Biochemist: What is the starting design, and how does it sit on the target?

Structural biologist: It is a 64-residue, three-helix minibinder against an SCP2 domain-containing protein from Actinomycetes. All structures and outcomes here are computed, and none is measured.

Target: MSTQAEQVTELIDLVESVPAKELEAVVAQREGGLDGSLTLVFELLVSEFNPEKAKGQGGVFQFEIASGEGPKLHYVQVDAGTCRTDKGRHENPDITIGIKFPDMLAMGVGKLPGAKAFLTGKLKLRGSPLMGTKLGEWFDHPEV

Starting binder: MKKLSKKERRRERRKRELRKFLEKYFEREGWSEEEKEEVYEEMDEFYSEEEMEFAEEYLKRKEQ

The two are predicted to dock like this:
């Protein structure tokens, strides 16, 4: 039985030791491949949801993750104090977030702060500007 | 040198205002000079109007 903590530790090690240009290829060769790493990242994001900060607000965050295997689609939905994630495209997202696979991993494990990712152009945002700020407000970071 | 269009002048004014917000943010958060330069280069060449709106909204909320 592989624990989430063990999987996160391994992913952190890869993000820290493998150059970003090579990271996708290295992860693709591991058990679960790119899809498995993204499942872990989105489970971490959901675990970081803070309902006290969301204060009953809701919304849908659509992620479009660029990879050599084509786009990987995941969405995060906040509703009535709960947060969930699924693969695919939500019919009516409030905001869509574009990011490259290596950057998504770096953000997911806490190496790349979300604000830095956005301001340096690694996150491409489309949709509600107010909803874009909620991603940083409603979710606690892994290392804080 | 060609004159900037009305749209281009509005964009340049918006960039100047965004820089003021960014400088306050960088100082509060303690960003290195290399990190700041990366943001300014991205903003100058690549930010869409929508991305400028996101940046402005984010930075204003961080000042609250």
């Amino acid at each position: 039985m592989s624990t989430q903590a063990e999987q996160v530790t391994e992913l952190i090690d890869l993000v820290e030791s493998v150059p970003a240009k090579e990271l996708e290829a290295v992860v693709a060769q591991r058990e679960g491949g790119l899809d498995g790493s993204l499942t872990l990242v989105f489970e971490l994001l959901v675990s970081e949801f803070n309902p006290e900060k969301a204060k009953g607000q809701g919304g849908v965050f659509q992620f479009e993750i660029a990879s050599g295997e084509g786009p990987k689609l995941h969405y995060v939905q906040v509703d009535a104090g709960t947060c969930r994630t699924d693969k695919g495209r939500h019919e009516n997202p409030d905001i869509t977030i574009g990011i490259k696979f290596p950057d998504m991993l770096a953000m997911g494990v806490g190496k790349l702060p979300g604000a830095k990712a956005f301001l340096t152009g690694k996150l491409k945002l489309r949709g509600s500007p107010l909803m874009g700020t909620k991603l940083g407000e409603w979710f606690d970071h892994p290392e804080v | 040198m060609k004159k900037l269009s009305k749209k281009e002048r509005r964009r340049e004014r918006r960039k100047r205002e965004l820089r003021k917000f960014l400088e306050k943010y960088f100082e509060r958060e303690g960003w290195s000079e290399e990190e700041k330069e990366e943001v300014y280069e991205e903003m100058d060449e690549f930010y869409s109007e929508e991305e400028m709106e996101f940046a402005e909204e984010y930075l204003k909320r961080k000042e609250q």

Residues numbered up to 64 are the binder's, and those from 95 upward are the target's. L22, Y25, W31, V39 and Y47 surround the target's L119, while helix 3 lays F54 and A55 against F118. Around these contacts, E35 forms a salt bridge with K116, E38 with K122, E42 and E51 with K124, and R61 with E137.

Biochemist: The first trial is Y47F. What happens?

Structural biologist: Predicted binding is weaker. Y47, in the loop before helix 3, packs against L119 and hydrogen-bonds to its backbone. Phenylalanine lacks the hydroxyl for that bond, which may explain why no reliable pose emerges. The starting design remains the template, the best so far, on which each trial builds.

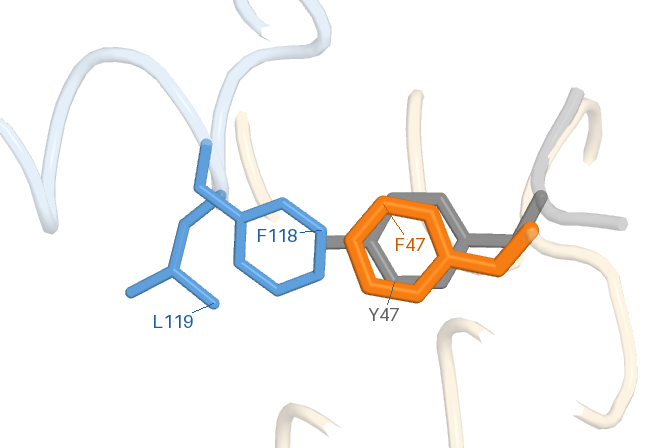
Y47F near target F118 and L119, with the old side chain gray, the new one orange and target residues blue. Only one of the repeated predictions is pictured each time, with dashes for its possible hydrogen bonds; a bond that most other predictions lack is treated as absent in the text.

Biochemist: And E42D, in helix 2?

Structural biologist: The design is far less likely to bind, by the model, and its placement is uncertain. E42 lies against T120 and G121 and pairs with K124. Aspartate keeps the charge but is one carbon shorter, so reach probably matters.

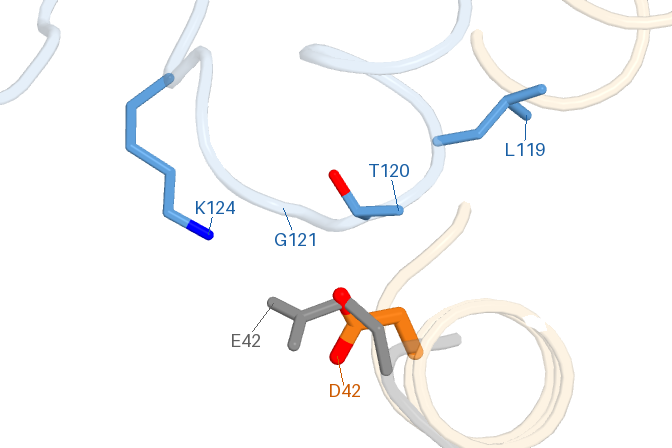
E42D near target T120, G121 and K124.

Biochemist: What about F54L?

Structural biologist: Predicted binding is about the same, so the template stays. F54 covers a broad patch including I95, F118, L125 and P129. Leucine keeps only the last three, and E50 loses its hold on R126 and G127. The ring seems dispensable.

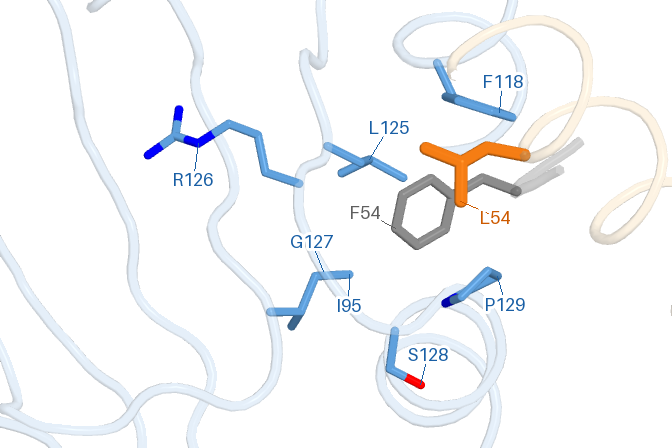
F54L near target I95, F118, L125 and P129.

Biochemist: How do L22T and E51Y fare together?

Structural biologist: They weaken predicted binding. In helix 1, threonine only grazes L119, where leucine packs against it. Y51 meets F118 but gives up the K124 salt bridge, and the E38 bridge to K122 goes too. Either mutation could be responsible.

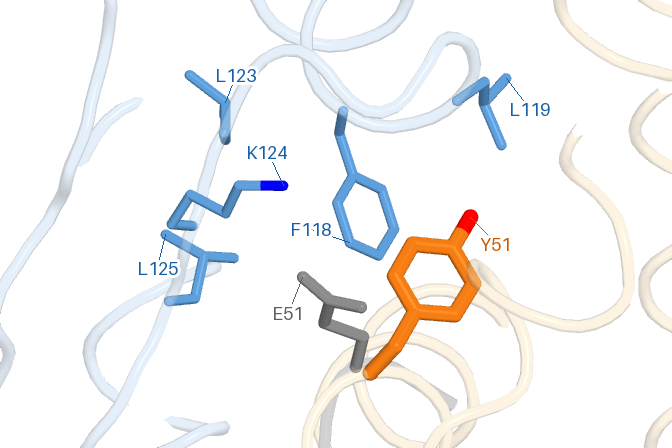
E51Y near target F118 and K124.

Biochemist: And F54V with E57G?

Structural biologist: There is little change in predicted binding, and neither is kept. Valine still reaches F118 and P129, while glycine abandons the contacts of E57 with L130 and T133. This part of helix 3 appears to tolerate smaller residues.

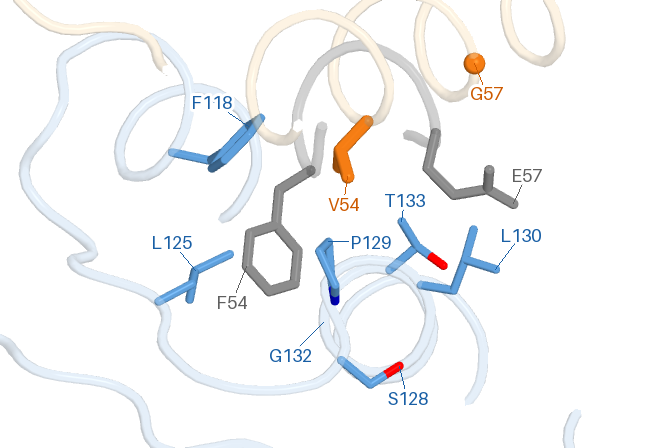
F54V and E57G near target F118, P129, L130 and T133.

Biochemist: What does Y58F do?

Structural biologist: Predicted binding is stronger, and this becomes the template. Tyrosine at this helix 3 position touches A115, and phenylalanine touches both A115 and F118. A ring without a hydroxyl plausibly suits that nonpolar surface better.

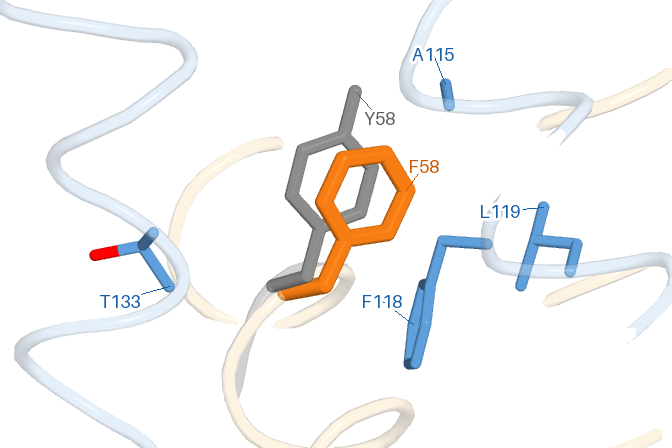
Y58F near target A115 and F118.

Biochemist: Next come V39T, S48T, F54I and K62E.

Structural biologist: By the model, the design is more likely to bind, and all four carry forward. T39 packs against L119 as valine does. T48, in the loop, brushes L125, which serine does not steadily reach. I54 covers a smaller patch than phenylalanine, comprising F118, L125, P129 and G132. Position 62 has no lasting contact either way. No single mutation can take the credit.

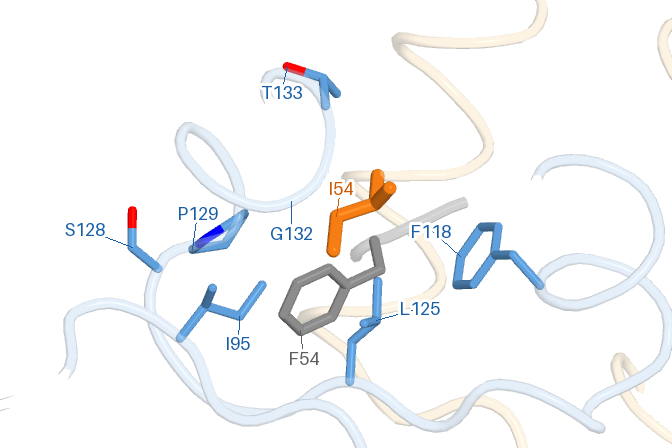
F54I near target F118, L125, P129 and G132.

Biochemist: What about W31Y, in the loop after helix 1?

Structural biologist: Predicted binding is much weaker, with no dependable pose. Tryptophan spans K116, L119 and T120, and the smaller, more polar tyrosine probably cannot cover the same surface.

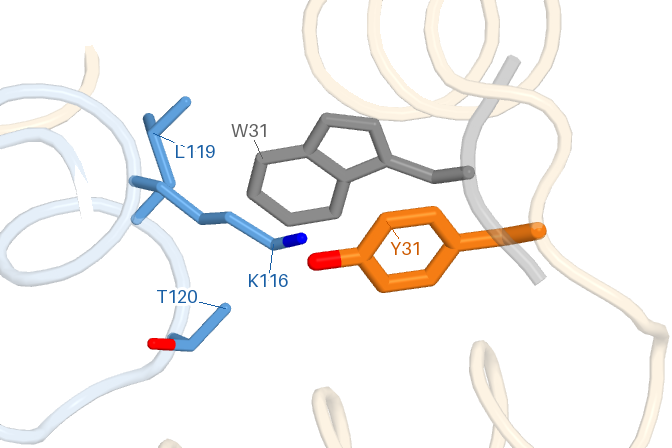
W31Y near target K116, L119 and T120.

Biochemist: And R9K with E51L?

Structural biologist: The pair makes binding far less likely, by the model. Position 9 stays off the interface, so suspicion falls on 51. Glutamate there touches F118, pairs with K124 and hydrogen-bonds to the L125 backbone. Leucine packs against F118 and P129 but can make neither polar link. E50 also loses its bond to G127.

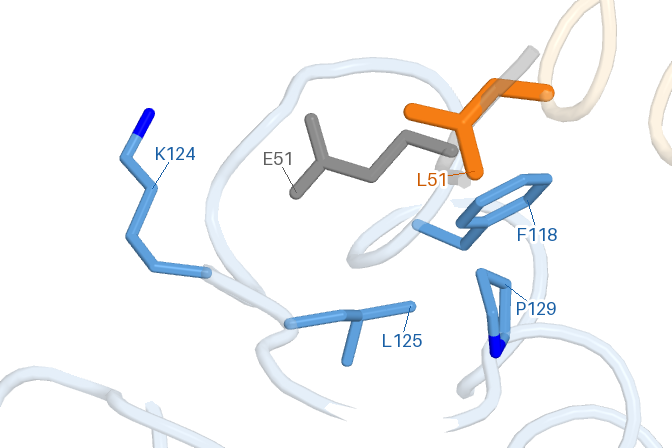
E51L near target F118, K124, L125 and P129.

Biochemist: How about E50Q and R61L, both in helix 3?

Structural biologist: Predicted binding weakens sharply. Q50 keeps the P129 contact but loses glutamate's hydrogen bond to the G127 backbone. L61 rests on T133 and E137, escaping arginine's like-charge neighbor K134 but forfeiting the E137 salt bridge. E51 also loses its polar links, so the damage may have several sources.

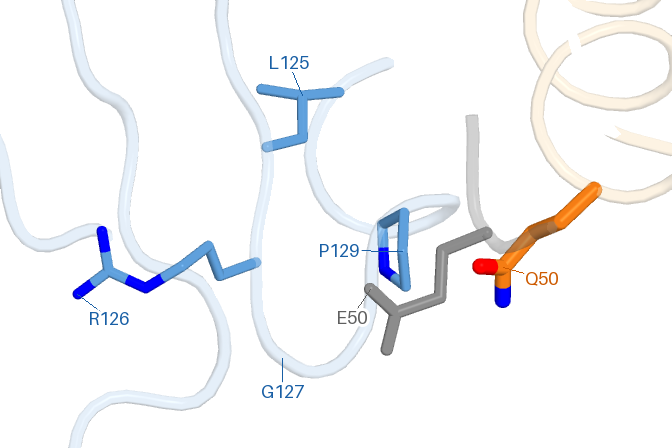
E50Q near target G127 and P129.

Biochemist: What comes of F46G with E63A?

Structural biologist: Stronger predicted binding, and both join the template. F46, at the end of helix 2, hardly reaches K124, whereas G46 hydrogen-bonds to it through its own backbone. Glycine may let the chain approach more closely, and E51 now packs against L125 too. Position 63 has no steady contact before or after, though its contribution cannot be excluded.

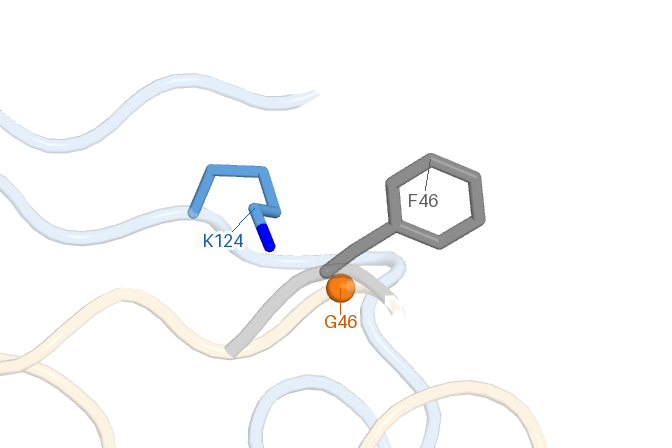
F46G near target K124.

Biochemist: Now take E38V, E42Y, E50L and E53Y.

Structural biologist: That design is much less likely to bind, by the model. V38 keeps T120 but loses the K122 salt bridge, and Y42 trades the K124 bridge for a hydrogen bond. L50 packs against L125, R126 and P129 without bonding to G127, while Y53 simply retains P129. The links from G46 and E51 to K124 vanish too. Packing apparently cannot replace this polar network.

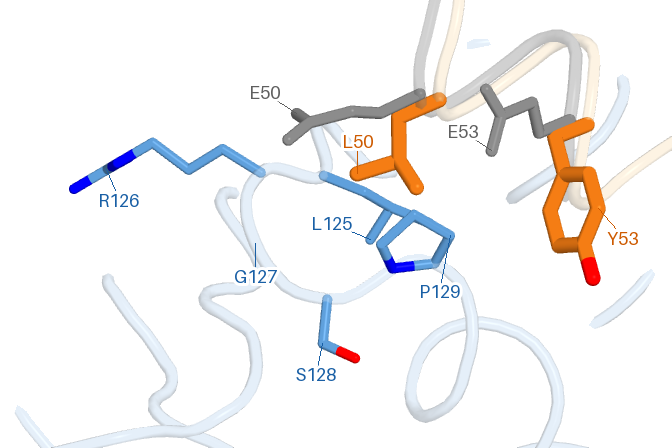
E50L and E53Y near target L125, R126, G127 and P129.

Biochemist: What about Y47D?

Structural biologist: Predicted binding is far weaker, and the model cannot place the binder with confidence. Aspartate is probably too short for tyrosine's bond to the L119 backbone, and it puts a charge where a ring meets leucine.

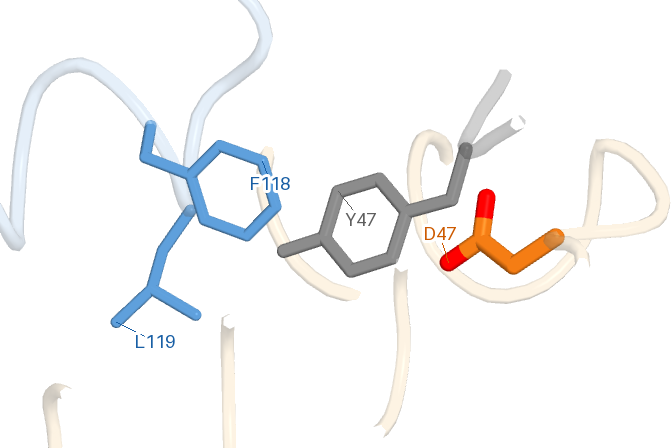
Y47D near target F118 and L119.

Biochemist: And W31E, E38T, T39Y and I54Y together?

Structural biologist: Binding becomes far less likely, by the model, with no trustworthy pose to inspect. The set removes the tryptophan over L119 and the charge facing K122, and puts bulky rings where T39 meets L119 and I54 meets F118. Given W31Y, losing tryptophan might be enough, but nothing here isolates it.

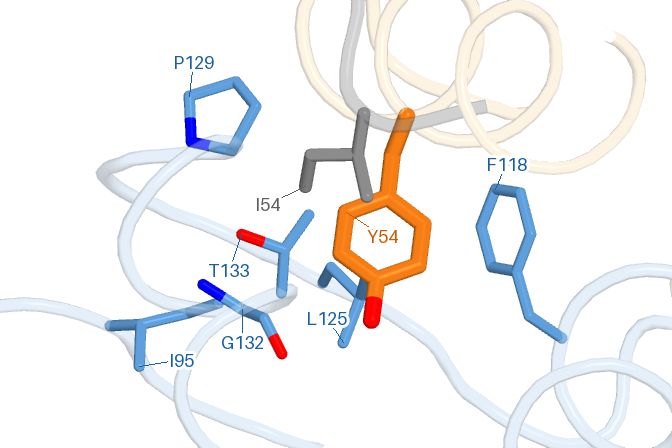
I54Y near target F118, L125 and P129.

Biochemist: What happens when Y47F is paired with E38I?

Structural biologist: Predicted binding is weaker. F47 packs against F118 and L119 but loses the hydrogen bond to the L119 backbone, which T39 now takes up. I38 keeps T120 without the K122 salt bridge. The result fits a role for the tyrosine hydroxyl, although the lost charge may contribute.

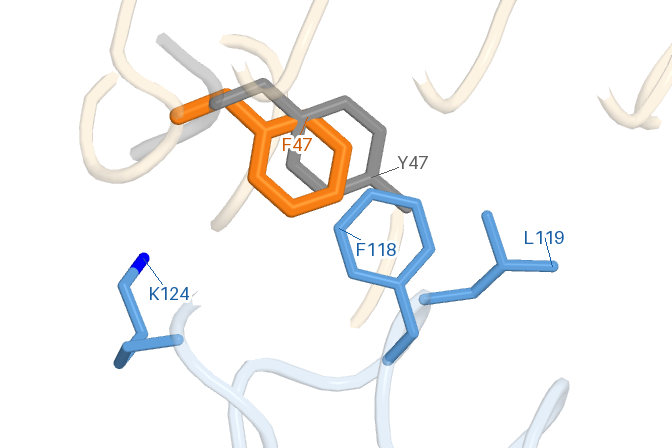
Y47F near target F118 and L119.

Biochemist: How about E42M, Y47P, L59A and R61Y?

Structural biologist: They leave predicted binding much weaker and the pose unresolved. M42 and Y61 lack the charges that pair with K124 and E137, and proline offers L119 neither an aromatic ring nor a hydroxyl. L59 only skims L119, so its loss may matter least.

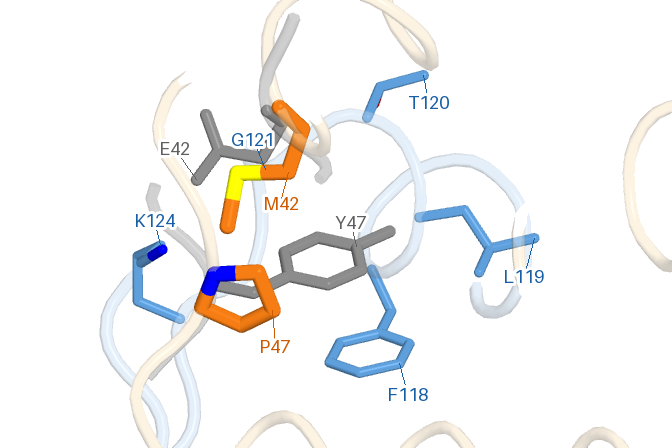
E42M and Y47P near target L119, T120 and K124, with the variant laid onto the template's pose.

Biochemist: And T39V, E57M, F58W and R61K?

Structural biologist: The design is less likely to bind, by the model. V39 keeps L119, M57 shifts from T133 to P129 and L130, W58 adds L119 and T133 to its A115 contact, and K61 preserves the E137 bridge. A few packing contacts elsewhere disappear, including that of W31 with T120, but the contacts do not clearly explain the decline.

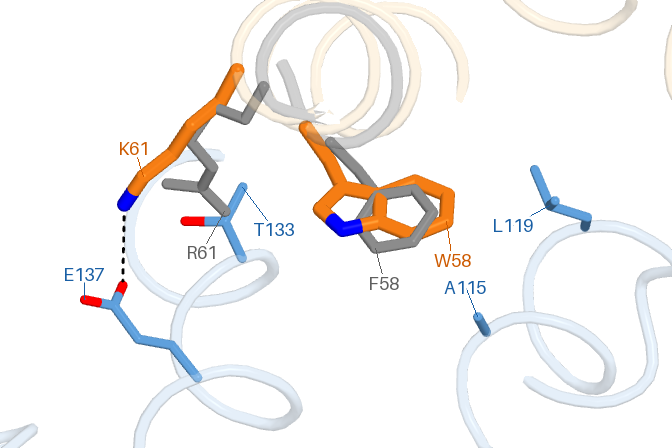
F58W and R61K near target A115, L119, T133 and E137.

Biochemist: What about E35K, E51G, I54V and E57K?

Structural biologist: Predicted binding is far weaker, and no convincing pose remains. K35 puts a positive charge where glutamate pairs with K116, and G51 removes the side chain linking K124 and L125. These look more suspect than shrinking I54 beside F118 or reversing the charge beside T133, since positions 54 and 57 tolerate change in an earlier trial.

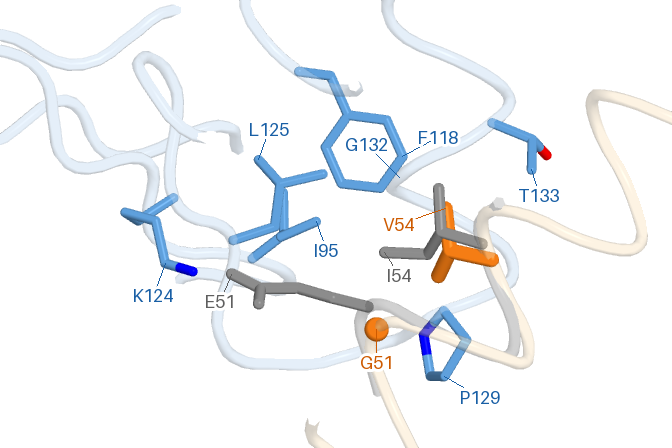
I54V and E51G near target F118, K124 and L125, with the variant laid onto the template's pose.

Biochemist: Which design is best overall?

Structural biologist: The template carrying V39T, F46G, S48T, F54I, Y58F, K62E and E63A. Its predicted binding is much stronger than the starting design's, and its interface is modelled with confidence.

Final binder: MKKLSKKERRRERRKRELRKFLEKYFEREGWSEEEKEETYEEMDEGYTEEEMEIAEEFLKREAQ

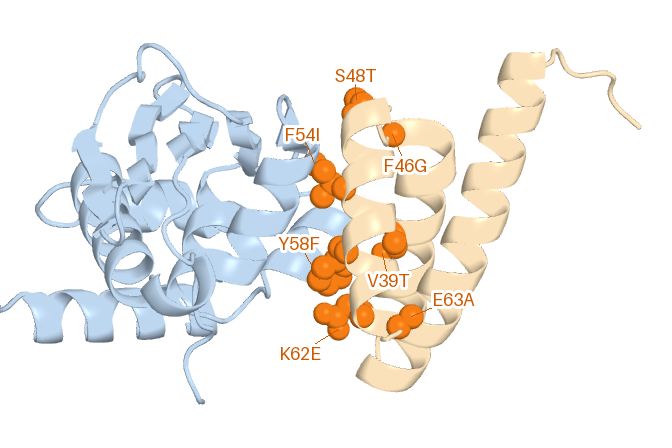
The final complex, with the target pale blue, the binder pale orange and side chains that differ from the start as orange spheres.

Biochemist: So what does this target want from a binder?

Structural biologist: The predictions favor nonpolar cover for L119 and F118, edged with well-placed charges. Around L119, that means tryptophan at 31 and tyrosine at 47, with its hydroxyl available to the target backbone. Near F118, position 54 accepts several hydrophobic side chains, and 58 prefers phenylalanine to tyrosine.

K124 is best served by glutamates at 42 and 51, with glycine at 46 offering its backbone. Glutamates at 35 and 38 for K116 and K122, glutamate at 50 for the G127 backbone, and a positive residue at 61 for E137 also look worth keeping, though that evidence comes from combined mutations. The predictions argue against shortening E42, replacing W31 or Y47, and trading salt bridges or backbone hydrogen bonds for extra hydrophobic contact.